Changing a minibinder against a mycobacterial acyl-CoA dehydrogenase domain

The target is an acyl-CoA dehydrogenase/oxidase N-terminal domain-containing protein from Mycobacteriaceae.

Target sequence: MKTLMDDEERVIVETAAAFAEKRLAPHALEWDATHHFPVEVMREAAELGMAAIYCREDAGGSGLRRLDGVRIFEQLAIADPVIAAYLSIHNMCAWMIDSYGTEEQRKTWVPQLAPMTAVASYCLTEPGAGSDASALSTRAVRSGPDRTQITCSTASSSSSPAPGSRTCMW

Starting binder: MDEEDEEVRREVIKSLEEEAKKYGYKIEVYYNDEDNSEAFILRDKNGRPVRIYLFMIGFPFIVIIYRR

Every structure and binding outcome here is a computed prediction, and none has been measured.

If F59N, P60K and F61I are made in the starting binder, which is our first template, it is predicted to bind the target far worse. In the template, F59 and P60 form a loop that rests on target M92, L136, Y54, R66 and W95, and F61 begins the final strand. N59 only grazes the target, K60 puts a positive charge near target R66, and I61 keeps target I89 and M92 but loses S88 and M169. The binder also moves. Lost hydrophobic contact and charge repulsion are both plausible causes, and the template stays.

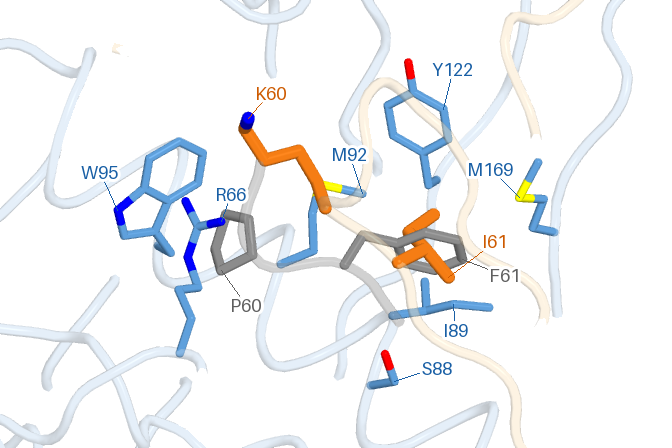
F61I and P60K near target R66, I89, M92 and W95, with old side chains gray, new ones orange and target residues blue. Only one of the repeated predictions is pictured each time, with dashes for its possible hydrogen bonds; only those that persist from model to model count as bonds in the text.

With E11L, in the binder's helix, binding is expected to be less tight. Leucine lies against target L67 just as glutamate does, so the greasier side chain finds no new partner. Meanwhile, the salt bridge from binder E7 to target R65 and the hydrogen bond from binder S15 to target R71 disappear, which may account for the decline.

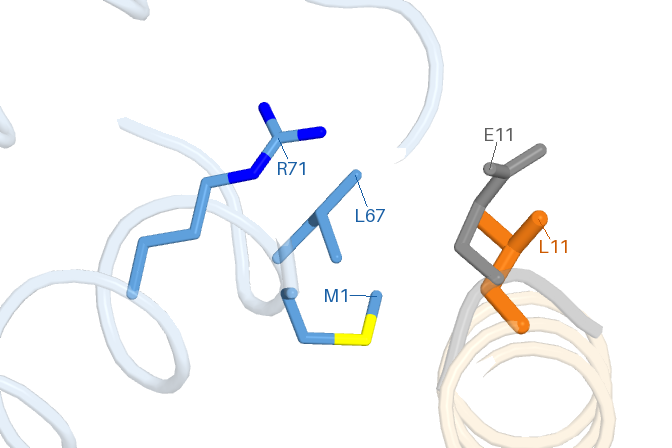
E11L with target M1, L67 and R71.

The variant carrying D35E and I64R is thought to be far less able to bind. Binder I64, on the final strand, sits against target F73 and E74, whereas R64 merely brushes target P81. E35, in a loop, reaches target L124, but the binder shifts and its P60 leaves target Y54 and W95. Putting a charge in place of a well-seated hydrophobic residue is the likelier cause, though it is not tested alone.

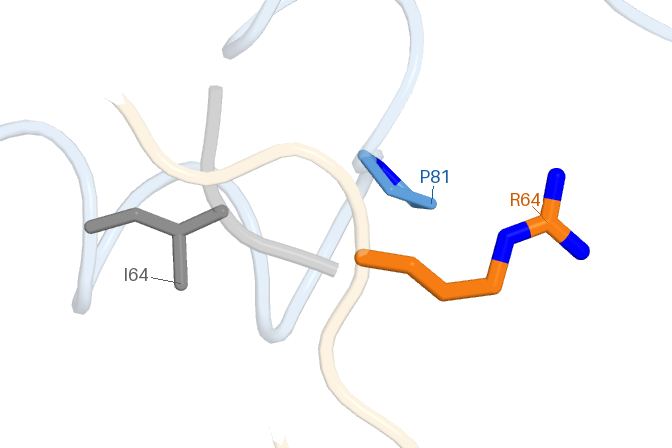
I64R near target P81, with the old binder overlaid on the new pose.

The G58I mutation is predicted to compromise affinity severely. This loop glycine hardly contacts the target, while isoleucine meets target M96 and Y122. Yet the binder is displaced, its P60 loses target Y54, and its E7 and S15 lose their polar links. Glycine allows backbone angles that a branched residue resists, so the loop may need that freedom, or simply the room.

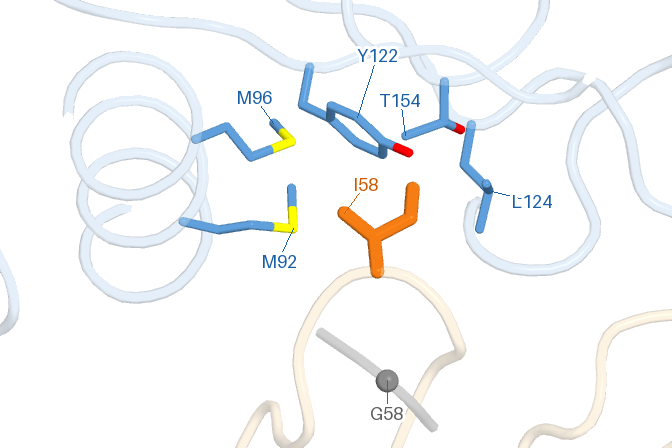
G58I near target M92, M96 and Y122, with the old binder overlaid on the new pose.

If E4Q is made, the binder should bind better, according to the prediction. Near the start of the helix, glutamine gives up a salt bridge to target R66 but keeps the hydrogen bond to its backbone and adds contact with target R65. Binder M1 settles against target R66 and W95, and binder E7 against target L67, although binder Y66 loses some contact with target E74. With binder D2 and D5 already pairing with the arginine, the charge at position 4 may be dispensable. This candidate becomes the template.

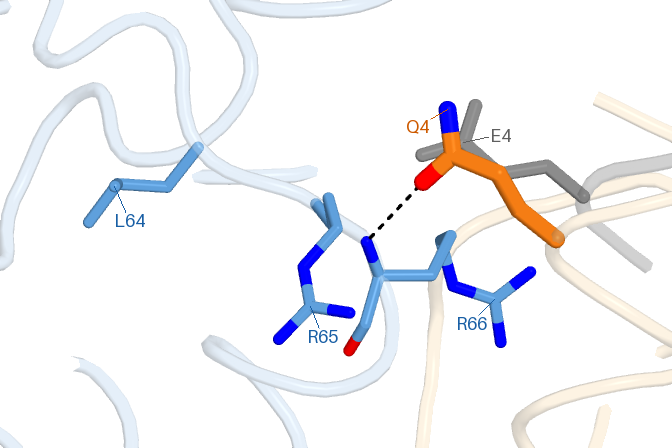
E4Q with target L64, R65 and R66.

With E11Y and V63I, the binder is expected to bind more tightly. Where E11 touches only target L67, tyrosine extends across L67, V70 and E74 and hydrogen-bonds to E74. That combination of reach and a polar tip is something the earlier leucine lacks. On the final strand, I63 meets target A85, which valine does not steadily reach. Either change may contribute, and both enter the template.

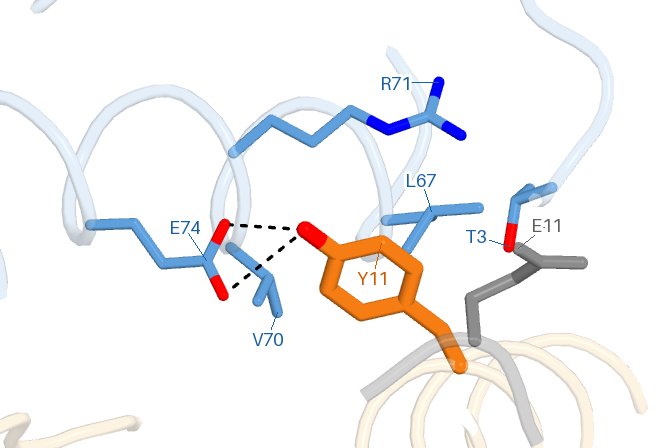
E11Y with target L67, V70, R71 and E74.

The D35Y variant is thought to leave the binder about as able to bind as the template. The loop aspartate has no lasting partner, and tyrosine touches target P127. This peripheral contact seems to add little, and the change is not kept.

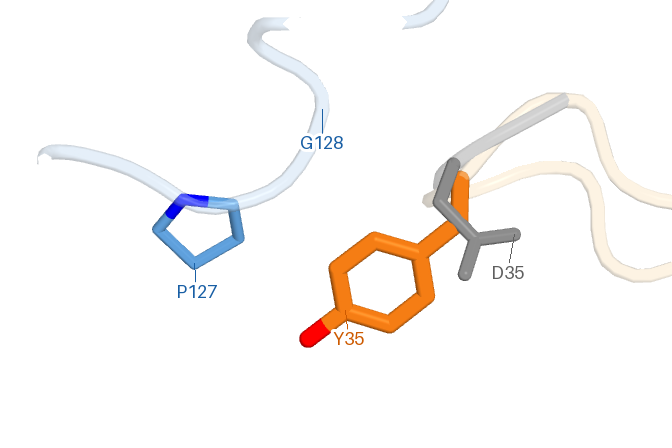
D35Y near target P127 and G128, with the old binder overlaid on the new pose.

Combining E18D with D35Y is predicted to spare affinity without improving it. Binder E18, in the helix, only skims target M1, and the shorter aspartate falls out of reach. This time Y35 has no stable contact either, which suggests that its hold on target P127 is marginal. The template is unchanged.

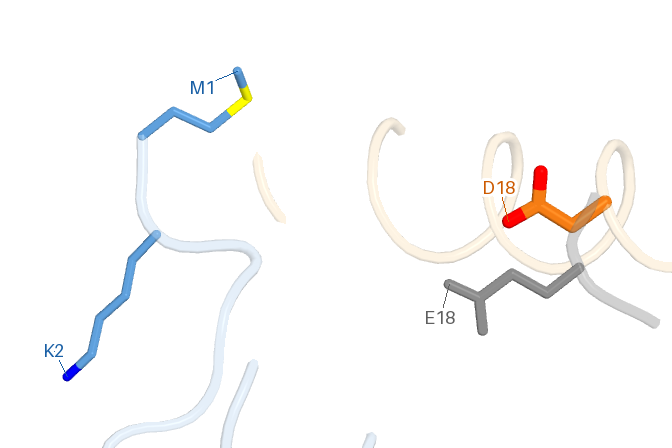
E18D with target M1 and K2.

If Q4R, D5N and M56F are made, the model says the binder will bind worse. R4 loses the backbone hydrogen bond to target R66 and brings a like charge close to it, while N5 trades a salt bridge with that arginine for a hydrogen bond. On the third strand, F56 gains contacts with target M92, Y122 and M169, but the binder repositions and its P60 leaves target Y54 and W95. Poorer charge matching and the added bulk could each be responsible.

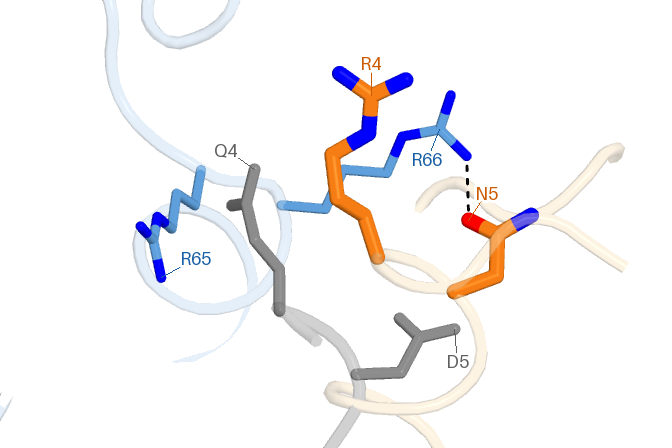
Q4R and D5N with target R65 and R66.

With K14Y, the binder is expected to bind about as tightly. Lysine and tyrosine at this helix position both lean on target M1, at the very start of that chain. Binder N36 and F59 pick up contacts with target S131, G130 and A133, to no clear benefit, so the template keeps its lysine.

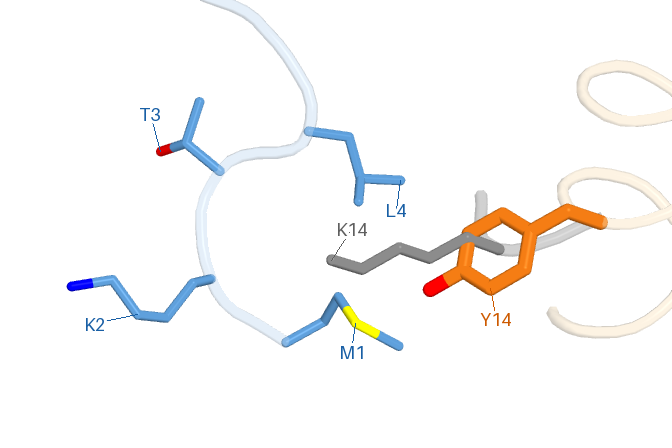
K14Y with target M1, K2, T3 and L4.

The variant with K14Y, F59D and F61E is thought to be far less able to bind. Y14 now touches target K2, but since K14Y alone is neutral, suspicion falls on the new acids. D59 makes a backbone hydrogen bond to target R66 and keeps W95 but loses M96, while E61 keeps target M92 and loses I89. Carboxylates are costly to strip of water, and this hydrophobic patch probably offers little in return.

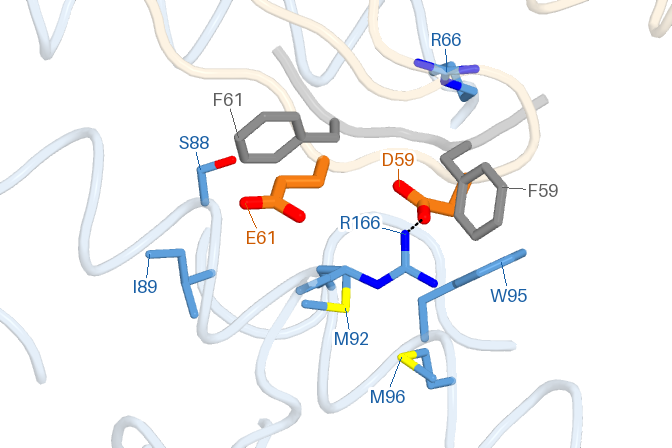
F59D and F61E with target R66, I89, M92, W95 and M96.

Together, the D2S, K14R and F61M mutations are predicted to leave affinity roughly intact. S2, at the binder's tip, gives up a salt bridge to target R66, and R14 lets go of target M1. M61 covers target I89 and M92 as phenylalanine does, and binder M56, P60 and I64 gain nonpolar contacts that may offset the losses. Position 61 apparently does not require a ring. None of these changes is kept.

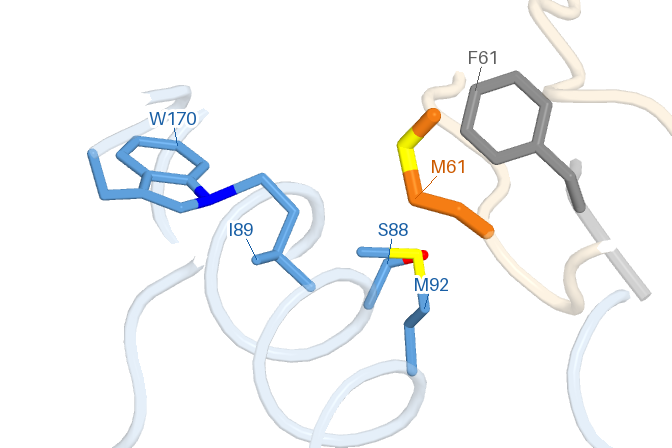
F61M with target S88, I89, M92 and W170.

If D2N, Y11E and Y23R are made, the binder is predicted to bind worse. N2 loses the salt bridge to target R66, and helix position 23 stays clear of the target with either residue. Returning to E11 keeps target L67 but forfeits V70 and E74, including the hydrogen bond. Because the previous candidate tolerates losing D2, the missing Y11 is the leading suspect, though it is not isolated.

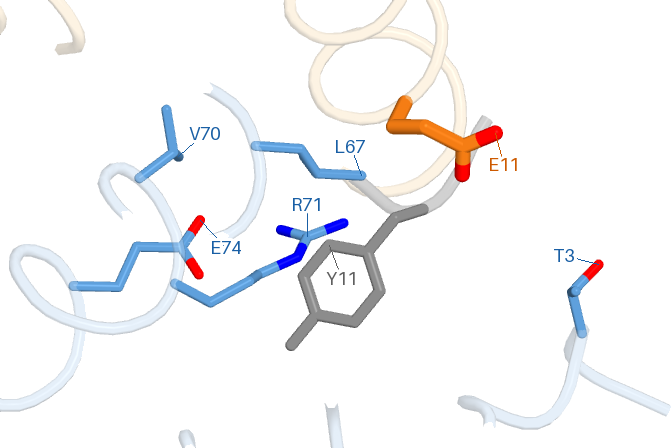
Y11E with target L67, V70, R71 and E74.

With F55L, F59Y and I62V, the binder is expected to bind more tightly. Y59 stays against target W95 and M96 and adds M92. On the final strand, V62 preserves isoleucine's contacts with target V70 and F73 and its backbone hydrogen bond to target S88. Position 55, on the third strand, has no regular target contact before or after. The binder shifts and may be better seated, but no single change can take the credit. All three pass into the template.

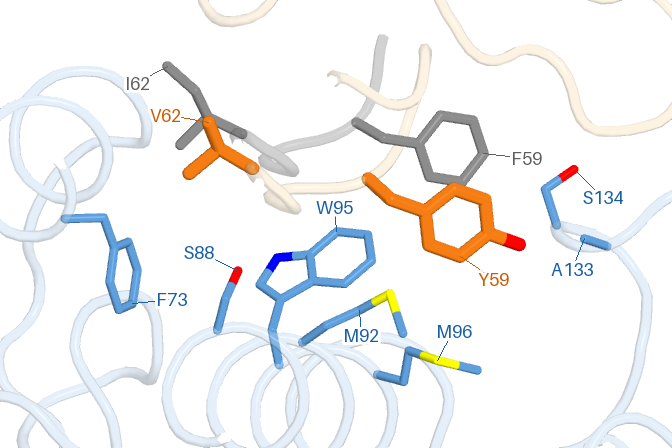
F59Y and I62V with target F73, S88, M92, W95 and M96.

The R10K variant is thought to be about as able to bind. Neither residue at this helix position holds on to the target. The binder nonetheless moves, gaining backbone hydrogen bonds from its M56 and Y59 to target R66 and losing the salt bridge from its D2. These may cancel out, and the template stands.

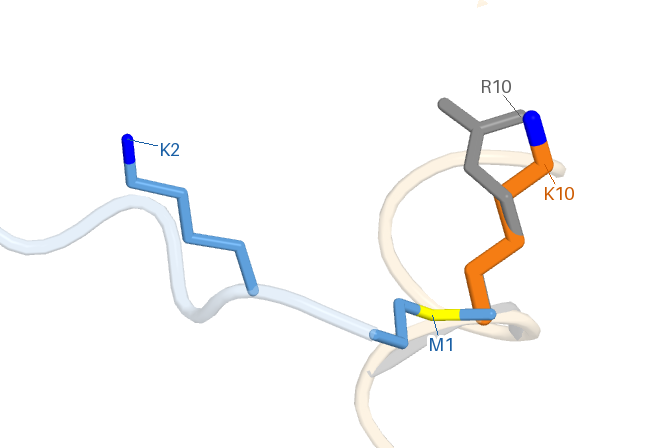
R10K with target M1 and K2.

The combination of E7G, V62L and R68F is predicted to compromise affinity. G7 loses glutamate's salt bridge to target R65 and its contact with target L67, and glycine also tends to weaken a helix. L62 retains valine's contacts, while at the binder's tail F68 loses arginine's faint touch on target I78. The binder shifts, and its Y66 no longer hydrogen-bonds to the backbone of target E74. E7G is the most evident liability, although the other changes may share in it.

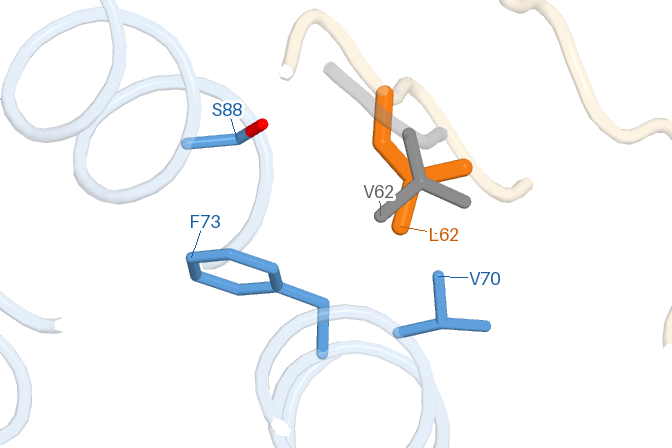
V62L with target V70, F73 and S88.

The best design overall carries E4Q, E11Y, F55L, F59Y, I62V and V63I. It is predicted to bind far better than the starting binder, with a confidently modelled interface.

Final binder: MDEQDEEVRRYVIKSLEEEAKKYGYKIEVYYNDEDNSEAFILRDKNGRPVRIYLLMIGYPFVIIIYRR

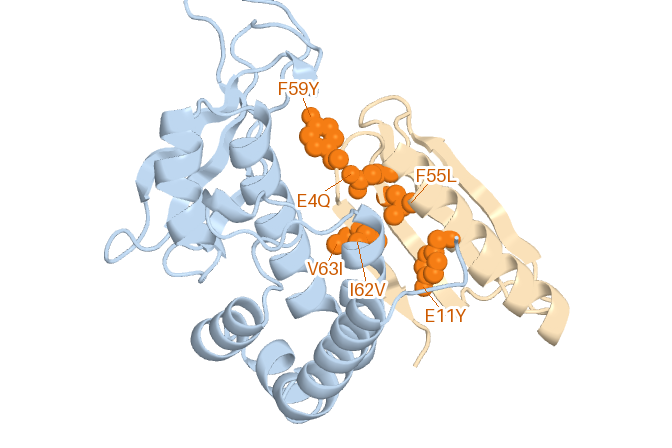
The final complex, with the target pale blue, the binder pale orange and side chains that differ from the start shown as orange spheres.

The predictions favor a binder helix that brings acids to target R65 and R66, through E7, D5 and the seemingly more expendable D2. Position 4 does best as a neutral glutamine that hydrogen-bonds to the backbone of target R66. Farther along, they favor tyrosine at position 11, spanning target L67 and V70 and bonding to E74.

In the binder's loop, they favor glycine at 58, an aromatic residue at 59 against target M92, W95 and M96, and proline at 60 against target Y54, R66 and W95. The final strand does best with hydrophobic side chains: phenylalanine or methionine at 61 on target I89 and M92, a compact branched residue at 62 on V70 and F73, and isoleucines at 63 and 64 on A85 and on F73 and E74. Binder Y53 and Y66 also hydrogen-bond to target E74, though neither is varied here.

The predictions argue against new positive charge beside target R66, against charged or small polar residues at binder positions 59, 61 and 64, and against bulk at 58, although most of this evidence comes from combined changes. The substitutions tried at binder positions 10, 14, 18 and 35 make little difference, and new contacts are a poor bargain when they come with the loop pulling away from target Y54.